# Tuning a minibinder against an NlpC/P60 domain

The surface that the binder covers is a patch of loops and helices, rich in arginine and lysine, with a histidine on one of its loops. It belongs to an NlpC/P60 domain-containing protein from Enterobacteriaceae, and the binder is a helical miniprotein of 67 residues. All structures and binding outcomes here are computed predictions, not laboratory measurements.

Target sequence: MEWNKEAAIRLINARAGTRSQHACARYTREAIAAGGIRLDTTNLAKNYGSLLERAGFVKLWPGETILEGDVIVIQGITANEAGHMAMFNGSFWVSDFRQSKDIYPGPGYRKARPAYQIYRMK

Starting binder: DRALEAAARGLTETEVVRLQGALHFLKLQLEERGLDDDNADMRGVNAAITALDIRAEEIEEEEERRR

In the starting model, the binder's third helix makes most of the contacts. Its Asn46, Ile49 and Thr50 gather around target His22, Ile54 rests against target Arg19, and Ala56 lies on target Pro107. A row of glutamates forms salt bridges: Glu57 with target Arg19, Glu60 with target Lys101 and Arg110, Glu63 with target Lys111, and Glu64 with target Lys101. From the second helix, Glu13 also pairs with target Lys111, and Leu28 meets target Leu44.

Each variant is made from the running best, initially this starting design, and compared with it. Mutations are always in the binder.

1. Glu13 to Lys, Glu57 to Leu and Glu60 to Thr together are predicted to weaken binding greatly. These glutamates paired with target Lys111, Arg19, Lys101 and Arg110, and without them the binder has no reliable placement. Removing negative charge opposite so basic a surface is the likely cause, though the share of each mutation is unknown. The starting design is kept.

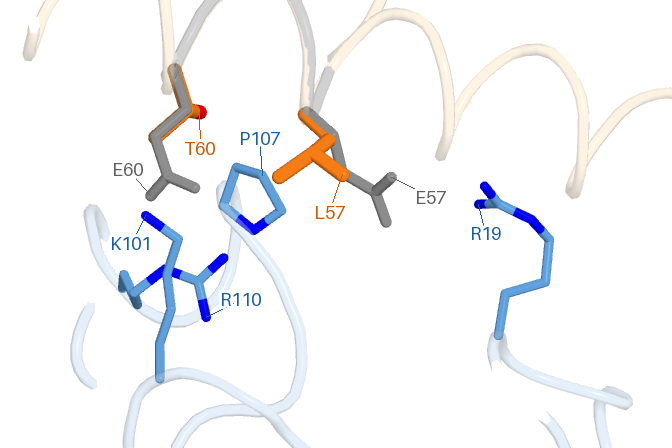
Glu60 to Thr and Glu57 to Leu are laid onto the earlier pose, with old side chains gray, new ones orange, and target Arg19, Lys101, Pro107 and Arg110 blue. Here and below, any dashes link polar atoms that lie close in one sampled model; the text goes by what most predictions agree on, which may be fewer bonds.

2. With Glu60 to Asp and Glu64 to Arg, computed binding goes down sharply. Both glutamates reached target Lys101, Glu60 also reached target Arg110, and the variant's position is uncertain. Aspartate keeps the charge but may be too short, while arginine could repel the lysine.

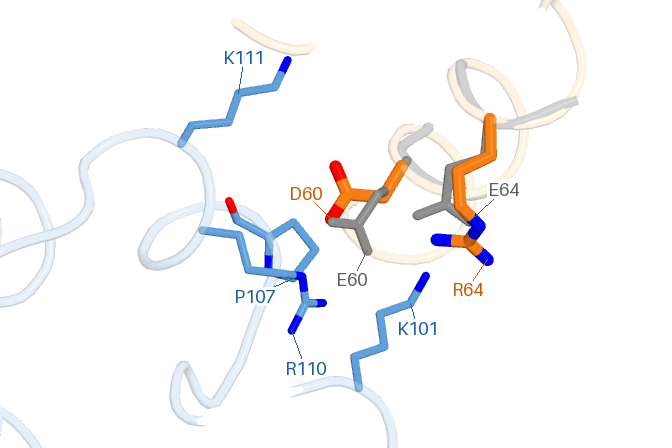
Glu60 to Asp and Glu64 to Arg are overlaid on the earlier pose beside target Lys101, Pro107, Arg110 and Lys111.

3. Gly21 to Ala is favored by the calculation. The glycine had no consistent partner, whereas the alanine grazes target Glu81. So light a contact may not be the whole explanation: alanine also suits a helix better than glycine and may steady the second helix. This variant becomes the running best.

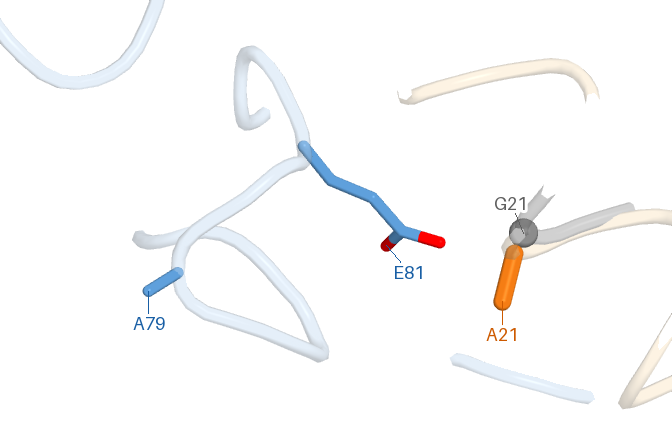
Gly21 to Ala is shown with target Ala79 and Glu81.

4. Glu57 to Arg is predicted to diminish binding severely. The glutamate formed a salt bridge with target Arg19 and lay against target Pro107, and the variant cannot be placed with confidence. This single mutation shows that the position matters in itself, probably because an attraction to the target arginine becomes a repulsion.

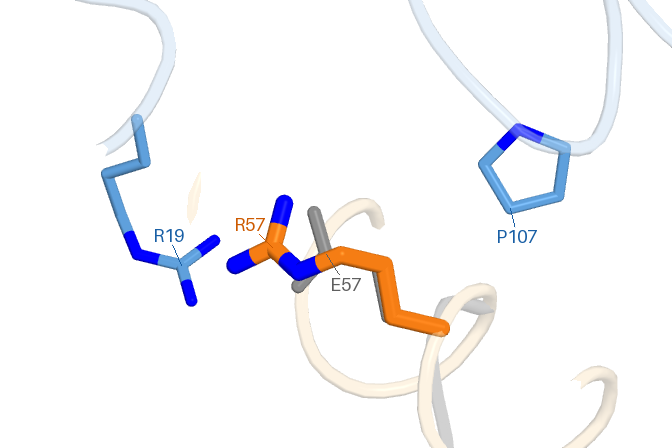
Glu57 to Arg is laid onto the earlier pose near target Arg19 and Pro107.

5. The pair Ala21 to Pro and Glu57 to Leu is strongly disfavored by the calculation. No dependable complex emerges where Ala21 once brushed target Glu81 and Glu57 paired with target Arg19. Leucine cannot form a salt bridge, and proline interrupts the hydrogen bonding of a helix, so either could be responsible.

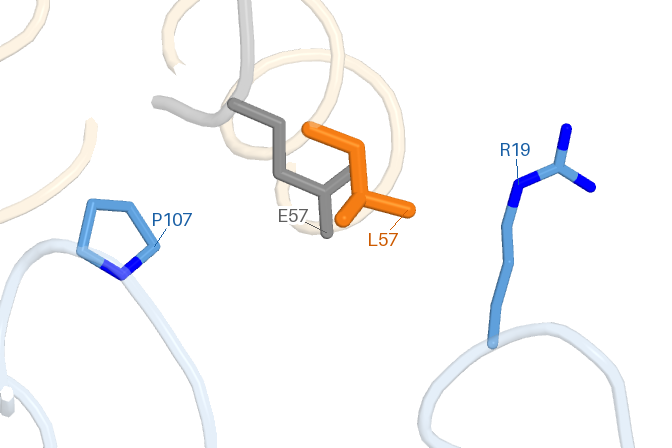
Glu57 to Leu appears with target Arg19 and Pro107.

6. Combining Asp53 to Arg, Ala56 to Trp and Glu57 to Leu sends computed binding far down. Asp53 lay just within reach of target Ser20 and His22, Ala56 sat on target Pro107, and Glu57 paired with target Arg19. The new arrangement is unresolved. Crowding by tryptophan and a shift toward positive charge are both plausible causes.

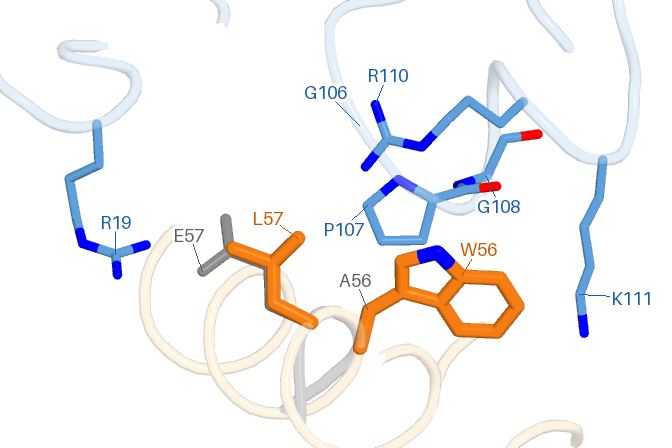
Ala56 to Trp and Glu57 to Leu are overlaid on the earlier pose among target Arg19, Pro107, Arg110 and Lys111.

7. Gln20 to Phe with Glu64 to Gln is predicted to weaken binding. Position 20 loses a faint contact with target Glu81, and binder Leu28 also stops resting against that residue. At position 64, the salt bridge to target Lys101 dwindles to a passing touch. Glutamine is about the size of glutamate, which suggests that this contact depends on charge.

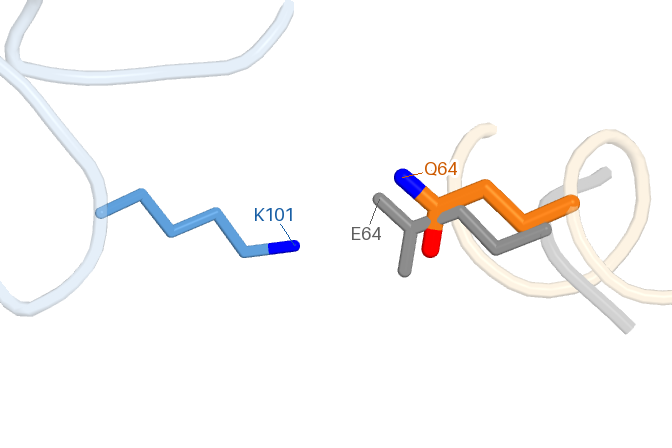
Glu64 to Gln is shown beside target Lys101.

8. After Ala56 to Pro, Glu63 to Ala and Glu64 to Leu, computed binding goes down steeply. The original residues met target Pro107, Lys111 and Lys101, respectively, and the variant finds no convincing fit. Proline may distort the third helix just as the other mutations strip charge from its end.

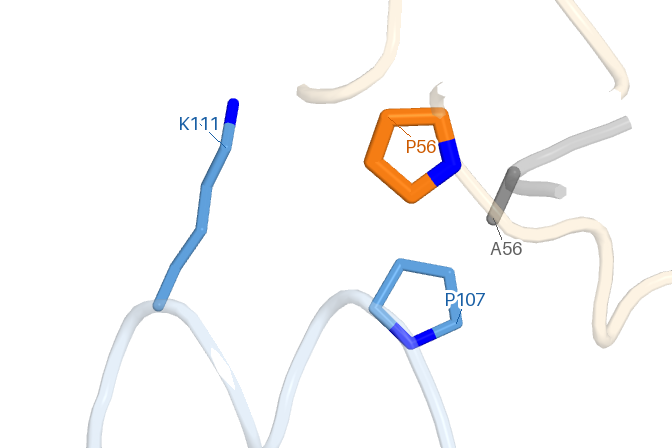
Ala56 to Pro is laid onto the earlier pose with target Pro107 and Lys111.

9. Phe25 to Ala and Thr50 to Asp together are predicted to strengthen binding. The phenylalanine lay against target Asn80, which alanine only skims. Aspartate keeps the hydrogen bond from position 50 to target His22, although the backbone hydrogen bond between binder Asn46 and that histidine disappears. These contacts do not explain the gain. Both mutations pass into the running best, alongside Ala21.

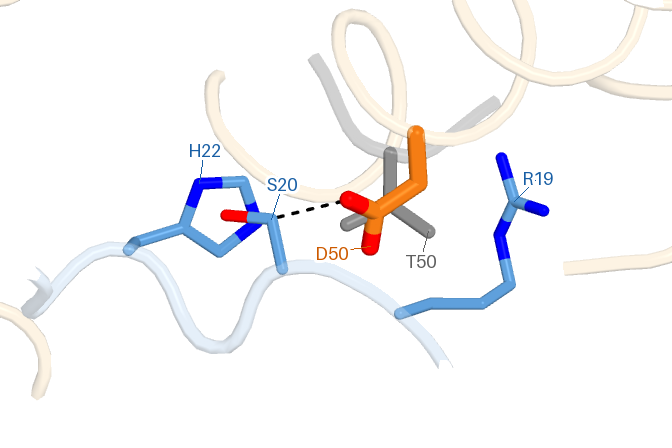
Thr50 to Asp is shown with target Arg19, Ser20 and His22.

10. Leu35 to Lys is disfavored by the calculation. This loop position makes no lasting contact with the target before or after, so the interface offers no explanation. The leucine may help organize the turn between the second and third helices.

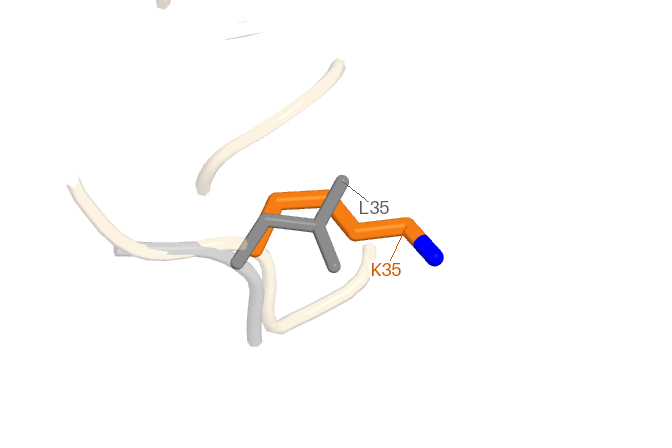
Leu35 to Lys is shown with no target residue close enough to draw.

11. Glu31 to His with Met42 to Val leaves computed binding essentially unchanged. Neither position, on the second and third helices respectively, holds a steady target contact in either form. Elsewhere, binder Ala25 settles against target Asn80 and binder Asn46 gains a hydrogen bond to target His22, without evident net benefit. The mutations are not carried forward.

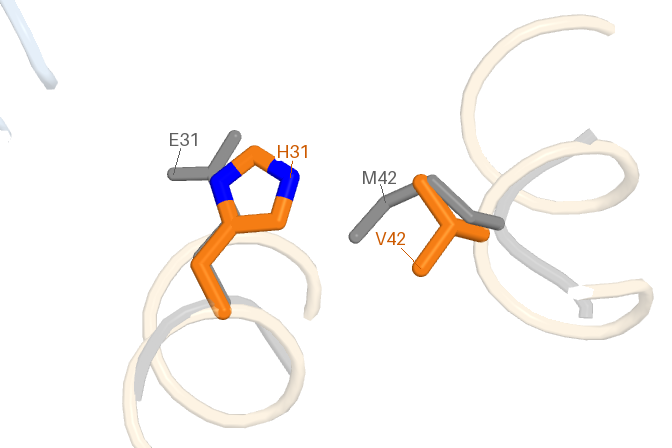
Glu31 to His and Met42 to Val are shown with no target residue in drawing range.

12. Ile54 to Met is predicted to diminish binding. Both side chains lie against target Arg19, so no lost contact accounts for the result. Branched isoleucine may give the arginine a firmer surface than flexible methionine does.

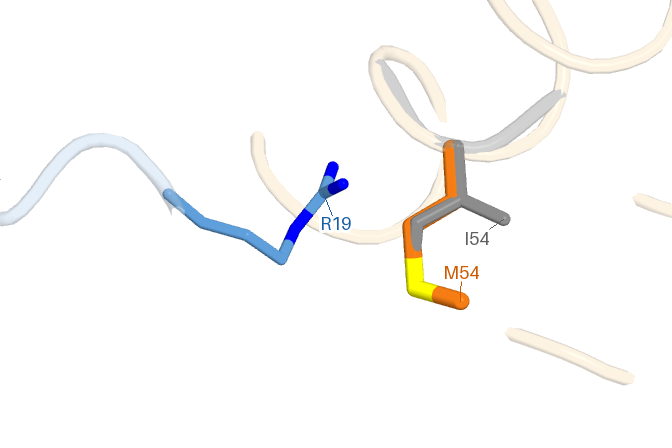
Ile54 to Met appears beside target Arg19.

13. Asp37 to His with Asp53 to Tyr is heavily disfavored by the calculation. Loop position 37 loses its slight contact with target Gln21 and His22. Where Asp53 grazed target Arg19, tyrosine hydrogen-bonds to the backbone of target Pro105 and lies across target Gly106 and Pro107. Binder Lys27 and Asp50 also gain contacts with target His22, while Leu28 leaves target Glu81. The new contacts may fail to repay the loss of two negative charges.

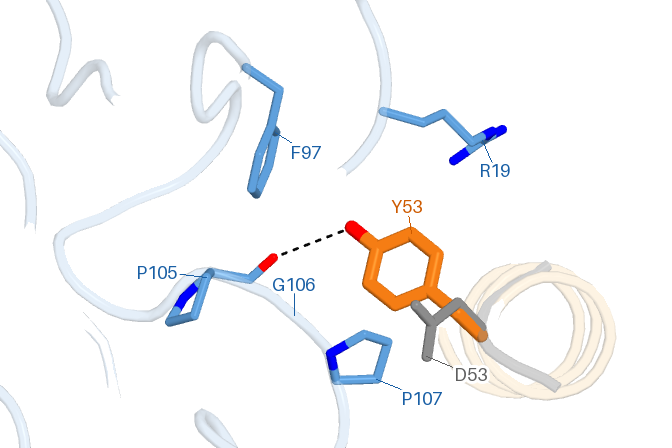
Asp53 to Tyr is shown among target Arg19, Phe97, Pro105, Gly106 and Pro107.

14. With Glu13 to Arg, Asp50 to Glu and Asp53 to Tyr, computed binding goes down by a wide margin. Previously, these positions paired with target Lys111, hydrogen-bonded to target His22 and brushed target Arg19, respectively. The variant's placement is too uncertain to read, but charge reversal opposite the lysine is one likely contributor.

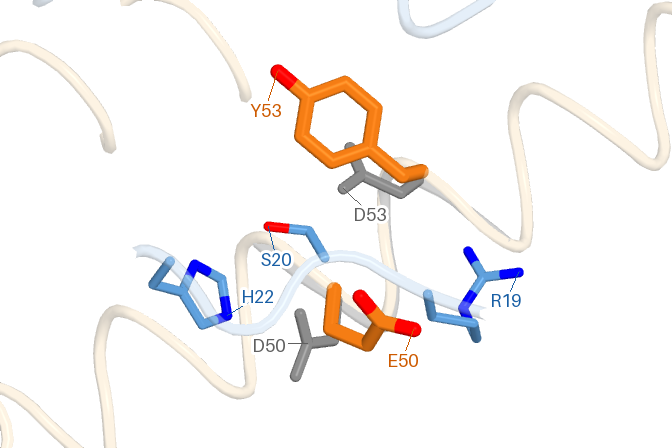
Asp53 to Tyr and Asp50 to Glu are overlaid on the earlier pose near target Arg19, Ser20 and His22.

15. His24 to Lys and Ala56 to Thr are predicted to weaken binding drastically. His24 rested against target Glu81 and Ala56 against target Pro107, and no trustworthy arrangement replaces these contacts. Lysine might seem a natural partner for glutamate, but no benefit is visible here. Threonine is branched and less suited to helices, so it may fit poorly against the proline.

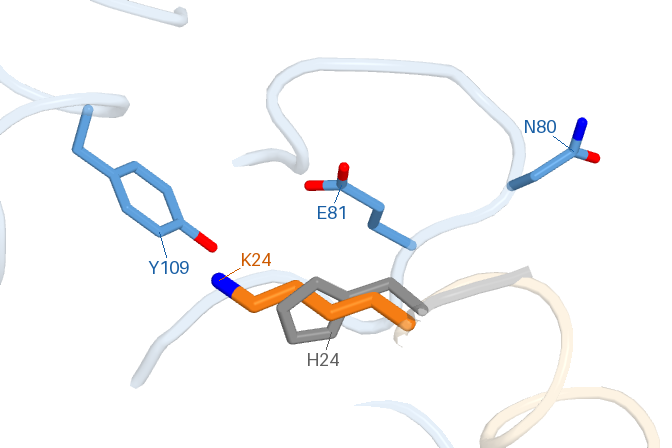
His24 to Lys is shown with target Asn80, Glu81 and Tyr109.

16. Ala21 to Gly, Ile49 to Leu and Asp50 to Thr together are predicted to boost binding. Leu49 and the restored Thr50 preserve the packing and hydrogen bond at target His22. Where Ala21 skimmed target Thr78 and Glu81, glycine forms a backbone-to-backbone hydrogen bond with target Ala79, perhaps because it allows a closer approach. Binder Val17 now meets target Thr78 and Ala79, and Glu13 nestles against target Lys111. In exchange, binder His24 and Leu28 leave target Glu81, and Leu28 also leaves target Asn80. No single mutation can be credited, and all three enter the running best.

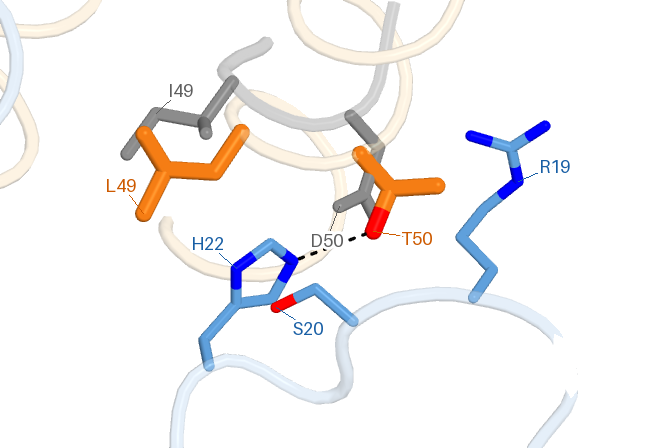
Asp50 to Thr and Ile49 to Leu appear with target Arg19, Ser20 and His22.

17. Leu49 to Phe with Glu64 to Leu brings computed binding down markedly. Position 64 loses its salt bridge to target Lys101. Phenylalanine still contacts target His22, but binder Asn46 and Thr50 lose their hydrogen bonds to it as Asp53 gains one. The larger ring appears to rearrange the histidine's surroundings.

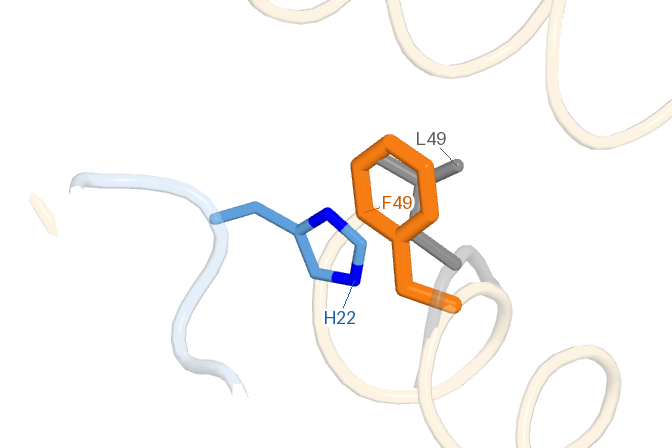
Leu49 to Phe is shown beside target His22.

18. Glu31 to Lys with Leu49 to Lys is strongly disfavored by the calculation. Position 31 still grazes target Asn43, and position 49 still lies against target His22. However, binder Val17 and Gly21 lose their hold on target Ala79, Lys27 leaves target His22, and His24 takes up contacts with target Glu81 and Ala82. The added positive charge may shift the second helix.

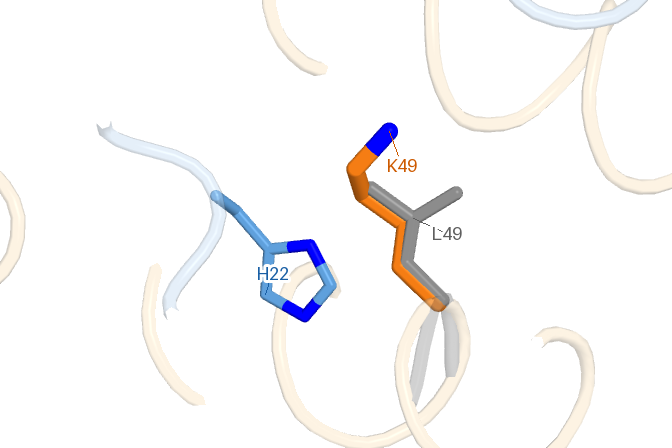
Leu49 to Lys appears next to target His22.

19. Glu13 to Ala, Leu28 to Ala and Leu49 to Phe are predicted to diminish binding greatly. The alanines give up the salt bridge to target Lys111 and the packing against target Asn43 and Leu44. Phenylalanine stays against target His22, whose hydrogen bonding again passes from binder Asn46 and Thr50 to Asp53. This repeat of variant 17 implicates the ring in the rearrangement, although its cost alone is unknown.

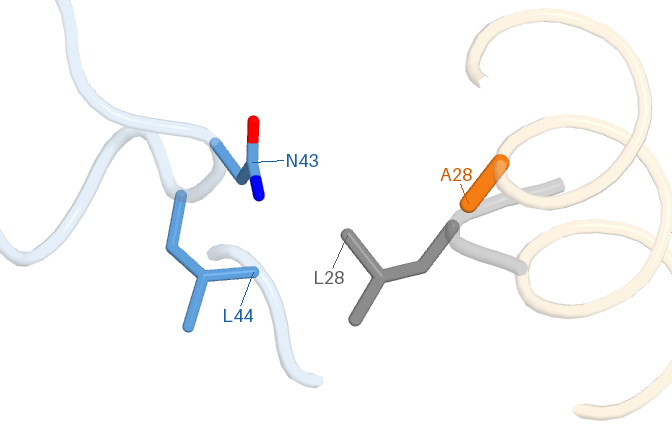
Leu28 to Ala is shown with target Asn43 and Leu44.

The best design overall is variant 16, whose predicted binding is far stronger than that of the start and whose interface is modelled with confidence. Because positions 21 and 50 return to their original residues, it differs from the start only by Phe25 to Ala and Ile49 to Leu, neither of which is tested alone.

Final binder: DRALEAAARGLTETEVVRLQGALHALKLQLEERGLDDDNADMRGVNAALTALDIRAEEIEEEEERRR

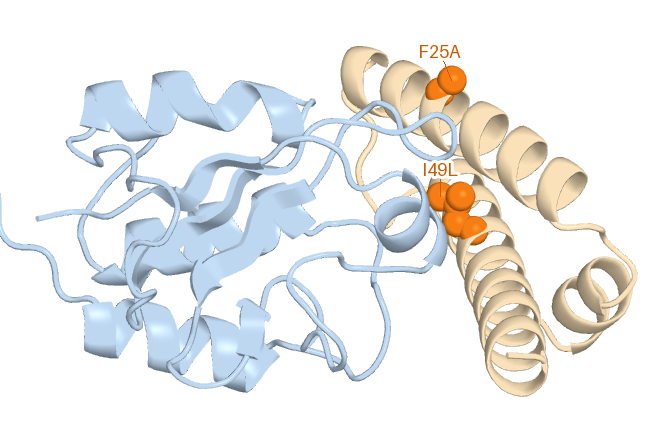
The final complex has the target in pale blue and the binder in pale orange, with side chains that differ from the start as orange spheres.

For this target, the predictions favor an acidic face opposite its basic residues: binder Glu57 for target Arg19, Glu60 for target Lys101 and Arg110, Glu64 for target Lys101, and Glu13 and Glu63 for target Lys111. The evidence is most direct at position 57, since the others change only in combination. Among these charges, the favored design keeps a small alanine at 56 against target Pro107, and isoleucine is preferred to methionine at 54 against target Arg19. In the loop, binder Asp37 pairs with target Arg26.

Around target His22, the predictions favor a medium-sized aliphatic residue at binder position 49, flanked by the hydrogen bonds of Asn46 and Thr50, with Lys27 alongside. Aspartate can also supply the bond at 50. On the second helix, binder Val17, Gln20, Gly21 and His24 follow the target loop from Thr78 to Asn80, while the hydrophobic Leu28 covers target Asn43 and Leu44. Small residues suit positions 21 and 25, and the choice between glycine and alanine at 21 seems to depend on the surrounding sequence.

The disfavored variants suggest avoiding the loss or reversal of interface negative charges, proline within the helices, and aromatic bulk at binder positions 49, 53 and 56, though most of these warnings rest on combined mutations. New contacts do not guarantee better computed binding, and even a residue with no steady target contact, such as binder Leu35, can matter.